# Changing a nanobody against yeast YCH1

The nanobody covered a largely helical surface of YCH1, a CDC25-like phosphatase from Saccharomyces cerevisiae. Hydrophobic side chains lay beside a glutamine-bearing loop, with lysine and arginines around them. All structures and binding changes described here were computed, not observed.

Target sequence: MDSYSITNVKYLDPTELHRWMQEGHTTTLREPFQVVDVRGSDYMGGHIKDGWHYAYSRLKQDPEYLRELKHRLLEKQADGRGALNVIFHCMLSQQRGPSAAMLLLRSLDTAELSRCRLWVLRGGFSRWQSVYGDDESVTAGYLPDLWR

Starting nanobody: EVQLVESGGGLVQPGGSLTLSCAASGSISSFLLMAWYRQAPGKKRELVAEIFWDDDTYYMDSVKGRFTISRDNAKNSVYLQMNSLRAEDTAVYYCAAYVVDDDFDVDSHWGQGTLVTVSS

The predicted pose of the binder on its target:
């Protein structure tokens, strides 16, 4: 299997990410993780707590912005144990989320590939907020009226 | 379900050109991405080129500048223009499509492949 293929990107259920957030690490390997929210103008109405906001359109159009995200992730990986688990999402995780994961994957050299594990949050923020929107321990800035 | 049919493979001399085509049975505008892979005898299958729903593209290093992936949503087709062909490009070329399904899983769909032989 080609290490730069989309098959190198896994999907993560909201319930599992919630568990990682409660425990502070991934379940099996006890590794660090980082949520990267790639929504653009549809970012309003809440976000996953401690997530970084890197709009997909800018990641695609601006090589310096993609390099910034990559550098920041690799610094966090170096400060932690094991690989960094990076979880991309957009509103629905059907297009922008997986596309952003692929942009990052393609930017990693072979040595860097072992430092990151790439995920897409299944169902995006839409599914996340439907389950965890009211939970202030994992969702920040939630405006439930925008989701009715 | 999604069916992919490749065509355009054949025998070509070094330095020559070929255009591969991949016709899809469904609307490709809804796919996450489409890609060309290749597999030479005794080698692992490798990604050659990808084109995303927003026309962003990716190429493996050895084909950059020689190969161009494109798509035509009206014809539900993806193309691989291959120029300046070399012996190491000899392989079976596979069209693949990646679609996010209703459960938000990525499903892959594959054609049966088309043989490209670059030989004098």
């Amino acid at each position: 299997m080609d290490s730069y293929s989309i098959t190198n990107v896994k999907y993560l259920d909201p319930t599992e990410l919630h568990r990682w957030m409660q425990e502070g690490h991934t379940t099996t390997l006890r590794e660090p993780f980082q949520v990267v929210d790639v929504r653009g103008s549809d970012y309003m109405g809440g976000h996953i707590k401690d997530g970084w906001h890197y709009a997909y359109s800018r990641l695609k159009q601006d090589p310096e912005y993609l390099r910034e995200l990559k550098h920041r992730l690799l610094e966090k990986q170096a400060d932690g144990r094991g690989a960094l688990n990076v979880i991309f999402h957009c509103m629905l995780s059907q297009q922008r989320g997986p596309s952003a994961a692929m942009l990052l994957l393609r930017s990693l050299d072979t040595a860097e590939l072992s430092r990151c594990r790439l995920w897409v949050l299944r169902g995006g923020f839409s599914r996340w907020q439907s389950v965890y929107g009211d939970d202030e321990s994992v969702t920040a800035g939630y405006l439930p009226d925008l989701w009715r | 379900e999604v069916q992919l049919v490749e065509s355009g493979g054949g025998l070509v001399q070094p330095g020559g050109s070929l255009t591969l085509s991949c016709a899809a049975s469904g609307s490709i505008s809804s796919f996450l991405l489409m890609a060309w892979y290749r597999q030479a005898p005794g080698k692992k299958r490798e990604l050659v080129a990808e084109i995303f729903w927003d026309d962003d593209t990716y190429y493996m290093d050895s084909v950059k500048g020689r190969f161009t992936i494109s798509r035509d949503n009206a014809k539900n087709s993806v193309y691989l223009q291959m120029n300046s062909l070399r012996a190491e490009d000899t392989a079976v070329y596979y069209c693949a499509a990646y679609v996010v399904d209703d459960d938000f899983d990525v499903d892959s769909h594959w054609g049966q492949g088309t043989l490209v032989t670059v030989s004098s």

Numbering runs sequentially along each chain. The binder's first binding loop, CDR1, lay against target Ile6, Gln95 and Pro98. CDR2 reached target Tyr56, Lys60 and Arg106, and CDR3 met target Tyr11, Gln94 and Arg122. Each candidate was made by changing binder residues in the current lead, initially this starting design.

## Trp53 to Asn

Trp53 in CDR2 rested against target Tyr56, Gln95 and Arg96 and hydrogen-bonded to Ser99. With Asn in its place, binding was predicted to be severely compromised.

No reliable binding arrangement emerged. The small amide probably could not replace the broad indole surface.

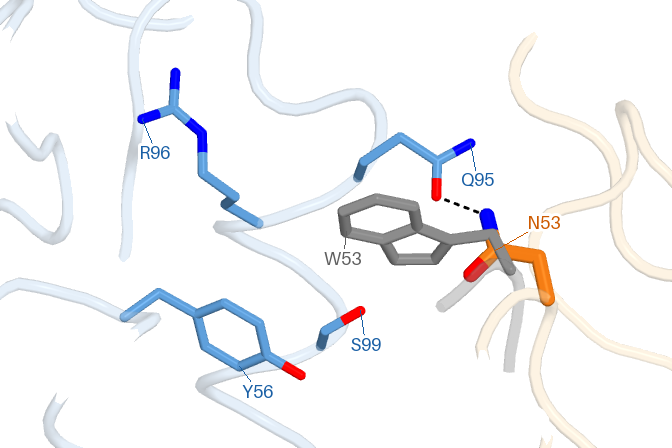
Trp53 to Asn, with the old side chain gray, the new one orange, and target Tyr56, Gln95, Arg96 and Ser99 blue. Here and below, any dashes link polar atoms that lie close in one sampled model; the text follows the consensus of the predictions, so the two can differ.

## Leu33 to Ser, Phe52 to Asp, Val100 to Phe, Phe104 to Asp

Leu33 grazed target Ile6, Phe52 covered target Ser99 and Met102, and Val100 and Phe104 met target Gln94, the latter also reaching Arg122, Gly123 and Arg127. Introduced together, the four changes impaired predicted binding.

Phe100 added target Tyr11 and Asp104 paired with target Arg127, but Ser33 and Asp52 made little contact. Lost hydrophobic packing may have outweighed the gains.

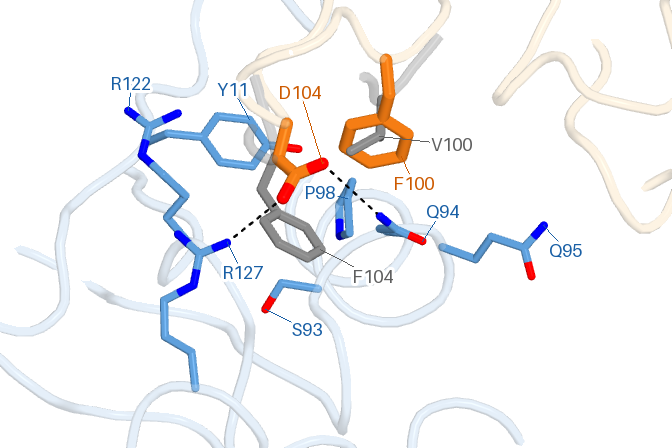
Phe104 to Asp and Val100 to Phe, near target Tyr11, Gln94 and Arg127.

## Phe31 to Thr, Glu50 to Trp, Trp53 to Tyr

Phe31 brushed target Gln95, Glu50 formed a salt bridge with target Arg106, and Trp53 lay against target Tyr56, Gln95 and Arg96. The prediction placed this candidate far below the current lead.

Its position on the target was uncertain. Removing Trp53 was again a plausible cause, though the other changes could have contributed.

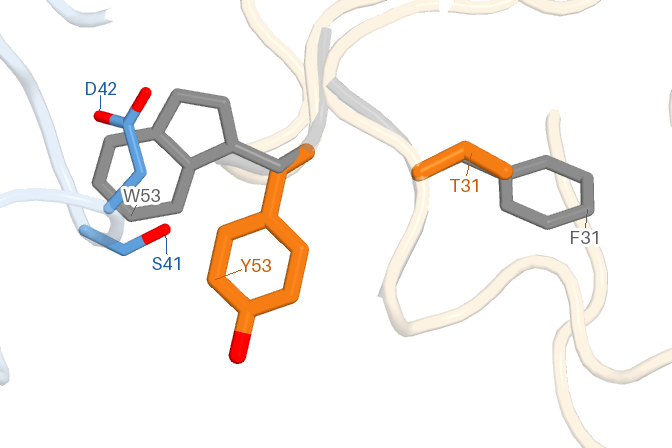
Trp53 to Tyr and Phe31 to Thr, with the old binder overlaid on the new pose, near target Ser41 and Asp42.

## Val106 to Leu

Val106 in CDR3 touched target Ile6 and Tyr11. With Leu there, binding was expected to improve greatly, and this candidate became the current lead.

Leu106 rested on target Tyr11, while binder Ser29, Ser30 and Phe31 gained backbone hydrogen bonds to target Gln95. The longer side chain may have reseated the nanobody to CDR1's advantage.

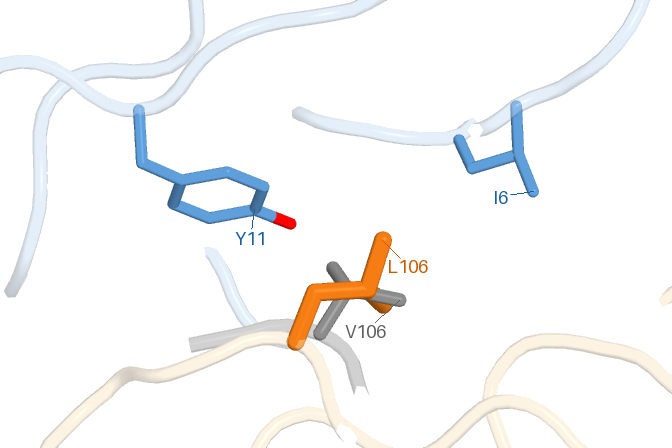
Val106 to Leu, beside target Ile6 and Tyr11.

## Val100 to Ile

Val100 in CDR3 lay against target Gln94. Introducing Ile weakened predicted binding.

Ile100 also reached target Tyr11, but the CDR1 backbone bonds to target Gln95 disappeared. In this setting, the extra methyl group may have improved local packing while displacing another loop.

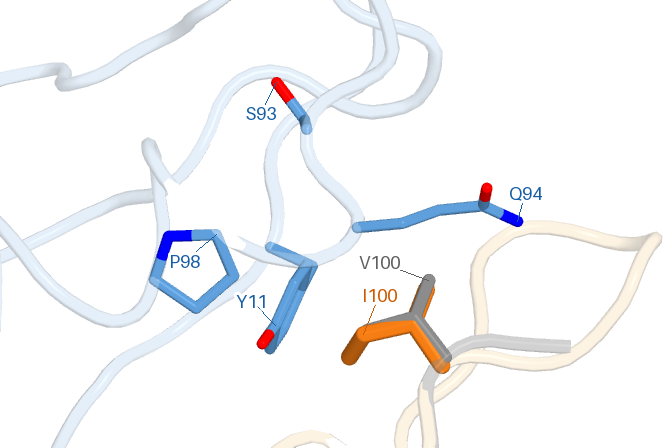
Val100 to Ile, beside target Tyr11, Gln94 and Pro98.

## Ser30 to Gly, Leu33 to Thr, Phe52 to Asp, Phe104 to Asp

Ser30 bonded to target Gln95, Leu33 touched target Ile6, Phe52 covered target Ser99 and Met102, and Phe104 spanned target Gln94, Arg122 and Arg127. The calculation put this combination slightly below the current lead.

Asp52 and Asp104 formed salt bridges with target Arg106 and Arg127, respectively. These perhaps offset much of the lost packing and the loss of CDR1's hydrogen bonds.

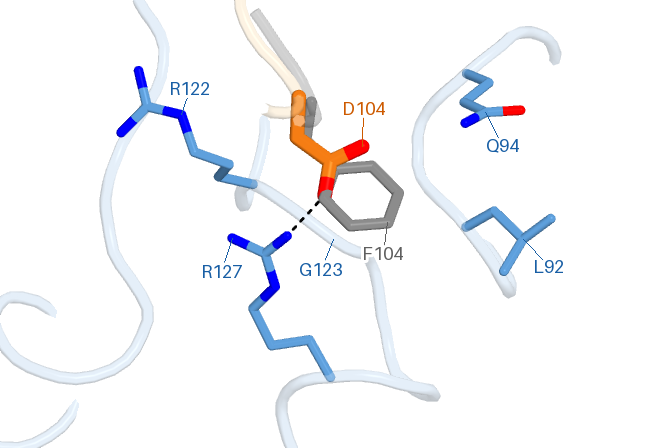
Phe104 to Asp, near target Gln94, Arg122 and Arg127.

## Leu33 to Ala, Val100 to Ile, Asp105 to Thr

Leu33 contacted target Ile6, Val100 met target Gln94, and Asp105 paired with target Arg122. With all three changed, binding was predicted to suffer.

Ala33 had no stable contact, Ile100 added target Tyr11, and Thr105 replaced the salt bridge with a hydrogen bond. Binder Ser29 and Ser30 released target Gln95, echoing Ile100 alone, which may have been responsible.

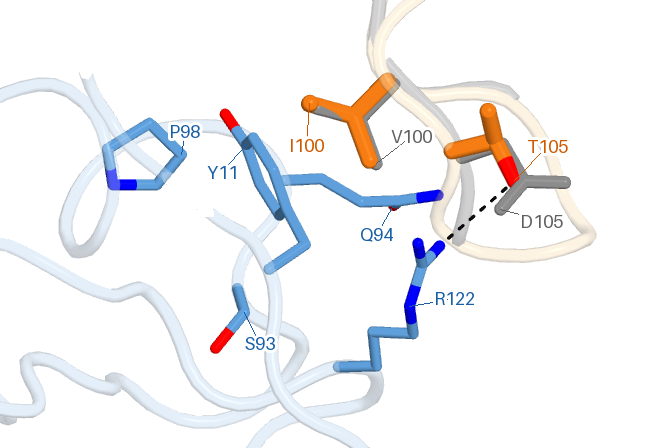
Val100 to Ile and Asp105 to Thr, near target Tyr11, Gln94 and Arg122.

## Tyr58 to His, Phe104 to Tyr, Asp105 to Thr

Tyr58 leaned on target Arg106, while Phe104 and Asp105 both engaged target Arg122. Together, these changes slightly improved predicted binding and were carried forward.

His58 and Tyr104 kept most of the old packing, whereas Thr105 only skimmed target Arg122. New backbone hydrogen bonds from binder Val100 and Asp101 to target Gln94 may have compensated for the missing salt bridge.

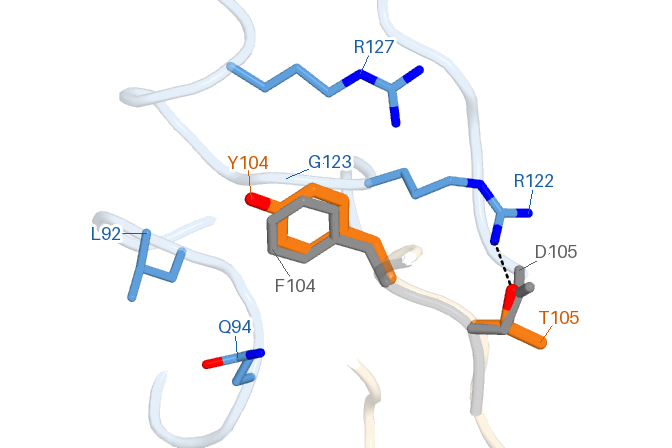
Phe104 to Tyr and Asp105 to Thr, near target Arg122, Gly123 and Arg127.

## Val100 to Ile, Asp103 to Glu, Tyr104 to Gly, Thr105 to Asp

Val100 met target Tyr11 and Gln94, Asp103 and Thr105 grazed target Arg122, and Tyr104 covered target Arg122, Gly123 and Arg127. The prediction placed this candidate above the current lead, which it replaced.

Ile100 added target Pro98, Glu103 made a backbone hydrogen bond to target Arg127, and Asp105 restored the salt bridge. Gly104 kept the backbone bond to target Arg122. Its flexibility may have helped CDR3 accommodate Ile100, but no change could be credited alone.

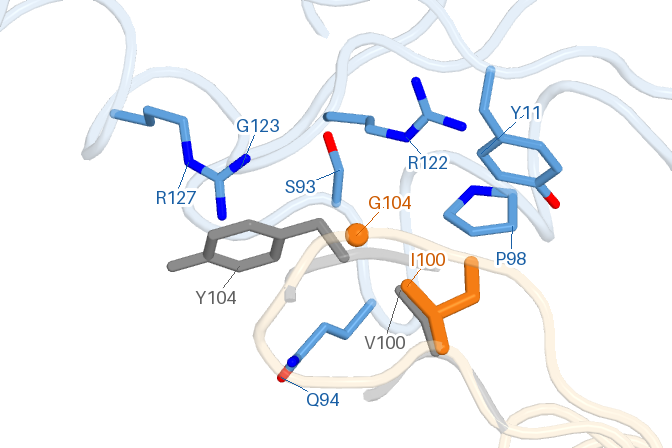
Val100 to Ile and Tyr104 to Gly, near target Tyr11, Pro98 and Arg122.

## Ser30 to Asn, His58 to Tyr, Asp102 to Glu, Glu103 to Asp

Ser30 now only brushed target Gln95, His58 lay on target Arg106, and Asp102 and Glu103 made backbone bonds to target Arg127. With these changes, predicted binding was probably compromised.

Asn30 and Tyr58 behaved like their predecessors, but Glu102 and Asp103 lost the bonds to target Arg127. Since charge was conserved, side-chain length may have affected the loop's shape.

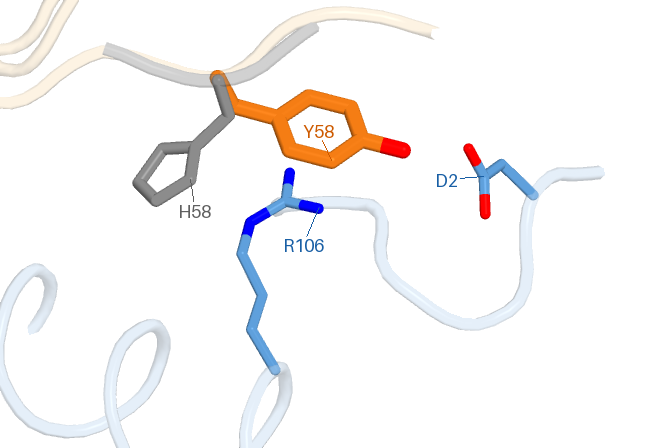
His58 to Tyr, near target Asp2 and Arg106.

## Leu106 to Trp

Leu106 sat against target Ile6 and Tyr11. Introducing Trp sharply impaired modelled binding.

Trp106 kept both partners, reached target Pro98 and gained a backbone bond to Tyr11. However, binder Trp53 and Asp54 lost their packing against target Tyr56, and binder Ser29 released target Gln95. The bulky ring may have levered the other loops away.

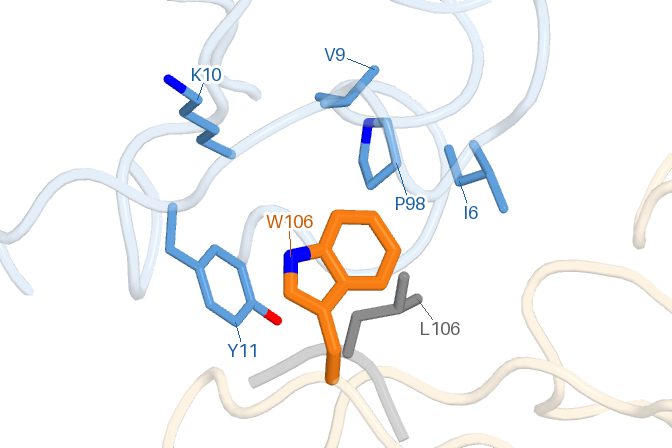
Leu106 to Trp, beside target Ile6, Tyr11 and Pro98.

## Leu33 to Met, Phe52 to Ile, Gly104 to Phe

Leu33 touched target Ile6, Phe52 covered target Ser99 and Met102, and Gly104 bonded to target Arg122. The calculation put this candidate far below the current lead.

Met33 kept its partner and Phe104 added packing, but Ile52 made only glancing contact. Hydrogen bonds to target Gln95 were also lost. Branched Ile may have been a poor substitute for a flat ring, although its effect was not isolated.

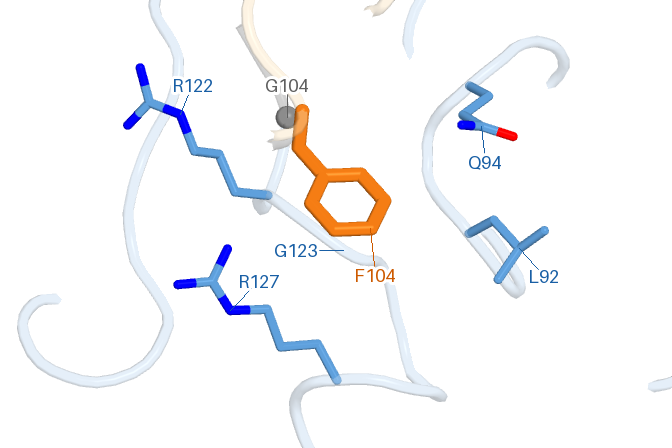
Gly104 to Phe, near target Gln94, Arg122 and Gly123.

## Asp54 to Gln

Asp54 in CDR2 hydrogen-bonded to target Tyr56 and formed a salt bridge with target Lys60. With Gln substituted, binding was expected to weaken.

Gln54 retained only a backbone bond to the lysine. Binder Asp56 took over both partners without rescuing the result, suggesting that the exact placement of the negative charge mattered.

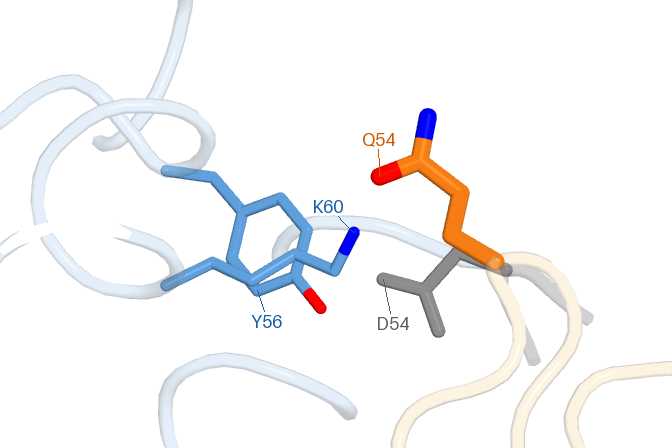
Asp54 to Gln, beside target Tyr56 and Lys60.

## Leu106 to Phe

Leu106 contacted target Ile6 and Tyr11. When Phe was introduced, predicted binding declined.

Phe106 kept both contacts and added a backbone bond to target Tyr11, but binder Leu33 and Asp54 lost packing against target Ile6 and Tyr56, respectively. As with Trp, an aromatic ring here seemed to fit locally at a cost elsewhere.

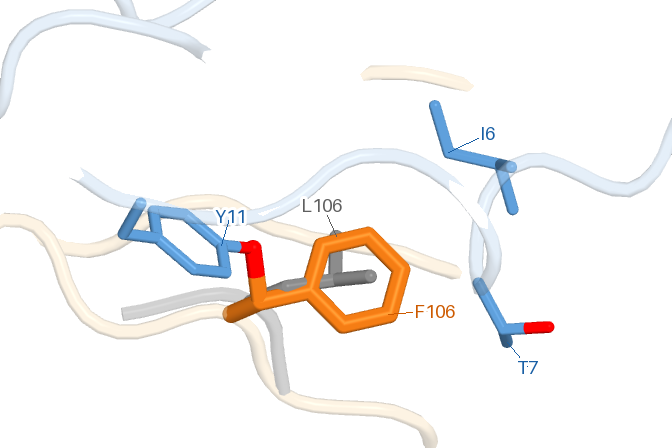
Leu106 to Phe, beside target Ile6, Thr7 and Tyr11.

## Phe52 to Leu

Phe52 in CDR2 lay across target Ser99 and Met102. The prediction placed the Leu candidate below the current lead.

Leu52 scarcely reached either residue. Hydrophobicity alone was apparently insufficient, and the flat ring probably covered this stretch of helix better.

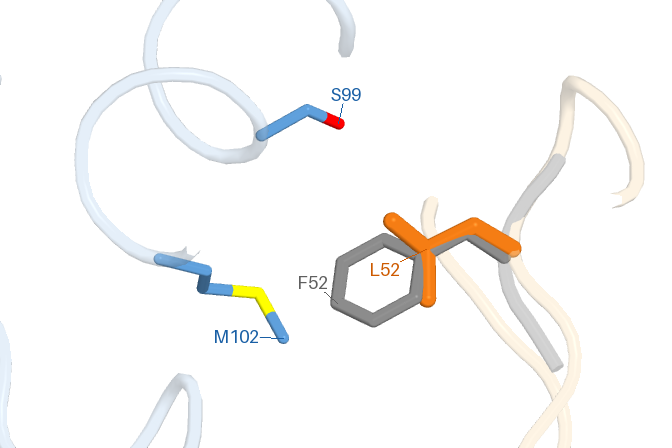
Phe52 to Leu, beside target Ser99 and Met102.

## Leu33 to Ala

Leu33 in CDR1 pressed against target Ile6. With Ala there, binding was predicted to improve, and the change was kept.

Ala33 only grazed target Ile6, but binder Phe52 now reached that residue, and binder Leu106 shifted from it to target Thr7. Trimming the side chain may have let its neighbours settle, a benefit not apparent when it came with Ile100 and Thr105 in an earlier lead.

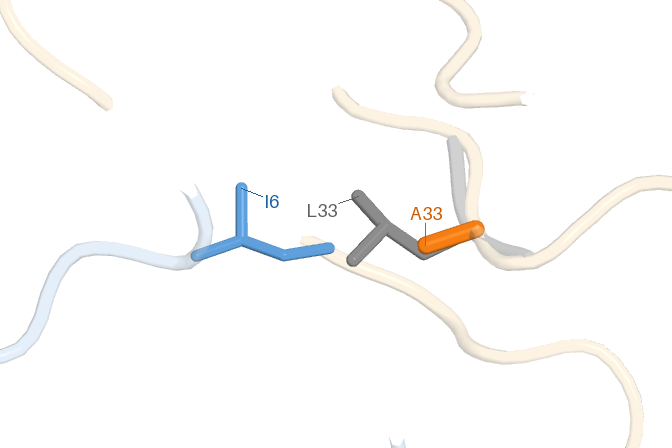
Leu33 to Ala, beside target Ile6.

## Asp54 to Val, Asp56 to Trp, His58 to Trp, Ile100 to Ser

Asp54 held target Tyr56 and Lys60, Asp56 brushed target Lys60 and Leu103, His58 hydrogen-bonded to target Arg106, and Ile100 met target Tyr11, Gln94 and Pro98. Together, the changes greatly impaired predicted binding.

Val54, Trp56 and Trp58 all made packing contacts, but the salt bridge and hydrogen bonds at positions 54 and 58 vanished. Ser100 offered only a hydrogen bond to the backbone of target Gln94. The chemistry was probably mismatched at both sites, with nonpolar groups facing charges and a small polar group facing a hydrophobic patch.

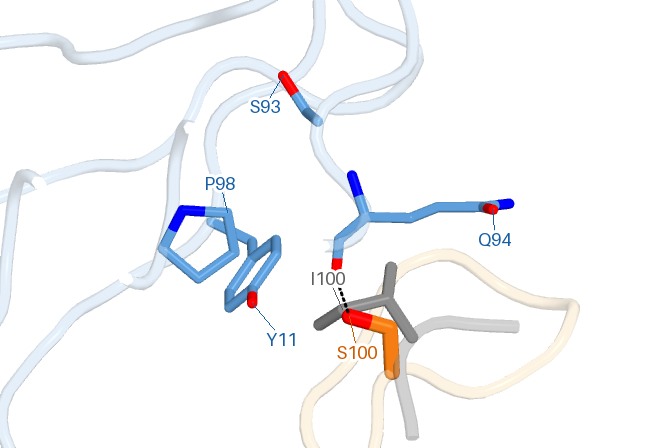
Ile100 to Ser, near target Tyr11, Gln94 and Pro98.

## What this target wants from a binder

The best design overall came from the single Leu33 to Ala change and was predicted to bind far better than the start. It also carried Tyr58 to His, Val100 to Ile, Asp103 to Glu, Phe104 to Gly and Val106 to Leu.

Final nanobody: EVQLVESGGGLVQPGGSLTLSCAASGSISSFLAMAWYRQAPGKKRELVAEIFWDDDTHYMDSVKGRFTISRDNAKNSVYLQMNSLRAEDTAVYYCAAYVIDDEGDLDSHWGQGTLVTVSS

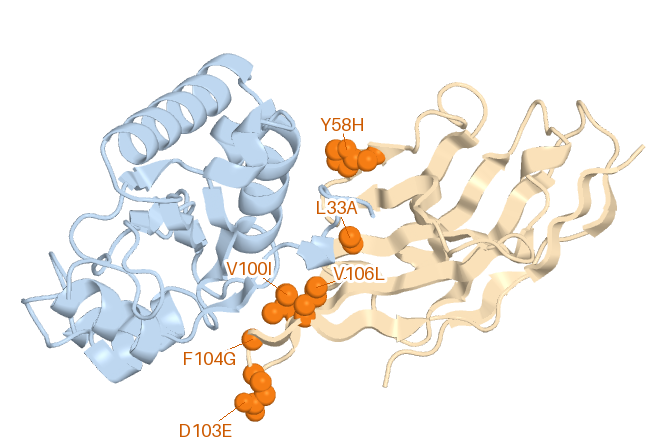
The whole final complex, with the target pale blue, the binder pale orange, and side chains that differ from the start as orange spheres.

The predictions favored an aromatic core in CDR2, with Phe52 against target Ile6 and Met102, and Trp53 against target Tyr56, Gln95 and Arg96. Around it, binder Glu50, Asp54 and Asp105 paired with target Arg106, Lys60 and Arg122, respectively, although only Asp54 among these acids was tested alone.

Elsewhere, the predictions favored carefully sized aliphatic side chains: Leu at binder position 106, against target Tyr11, and a small Ala at 33. Binder Ile100 and Gly104 were supported only as part of a joint CDR3 change. Backbone hydrogen bonds from CDR1 to target Gln95 accompanied the largest gain and were often lost in poorer candidates.

The predictions argued against replacing the rings at binder positions 52 and 53, neutralizing 54, or putting an aromatic residue at 106. Extra local contact tended not to help when it loosened another loop's hold on the target.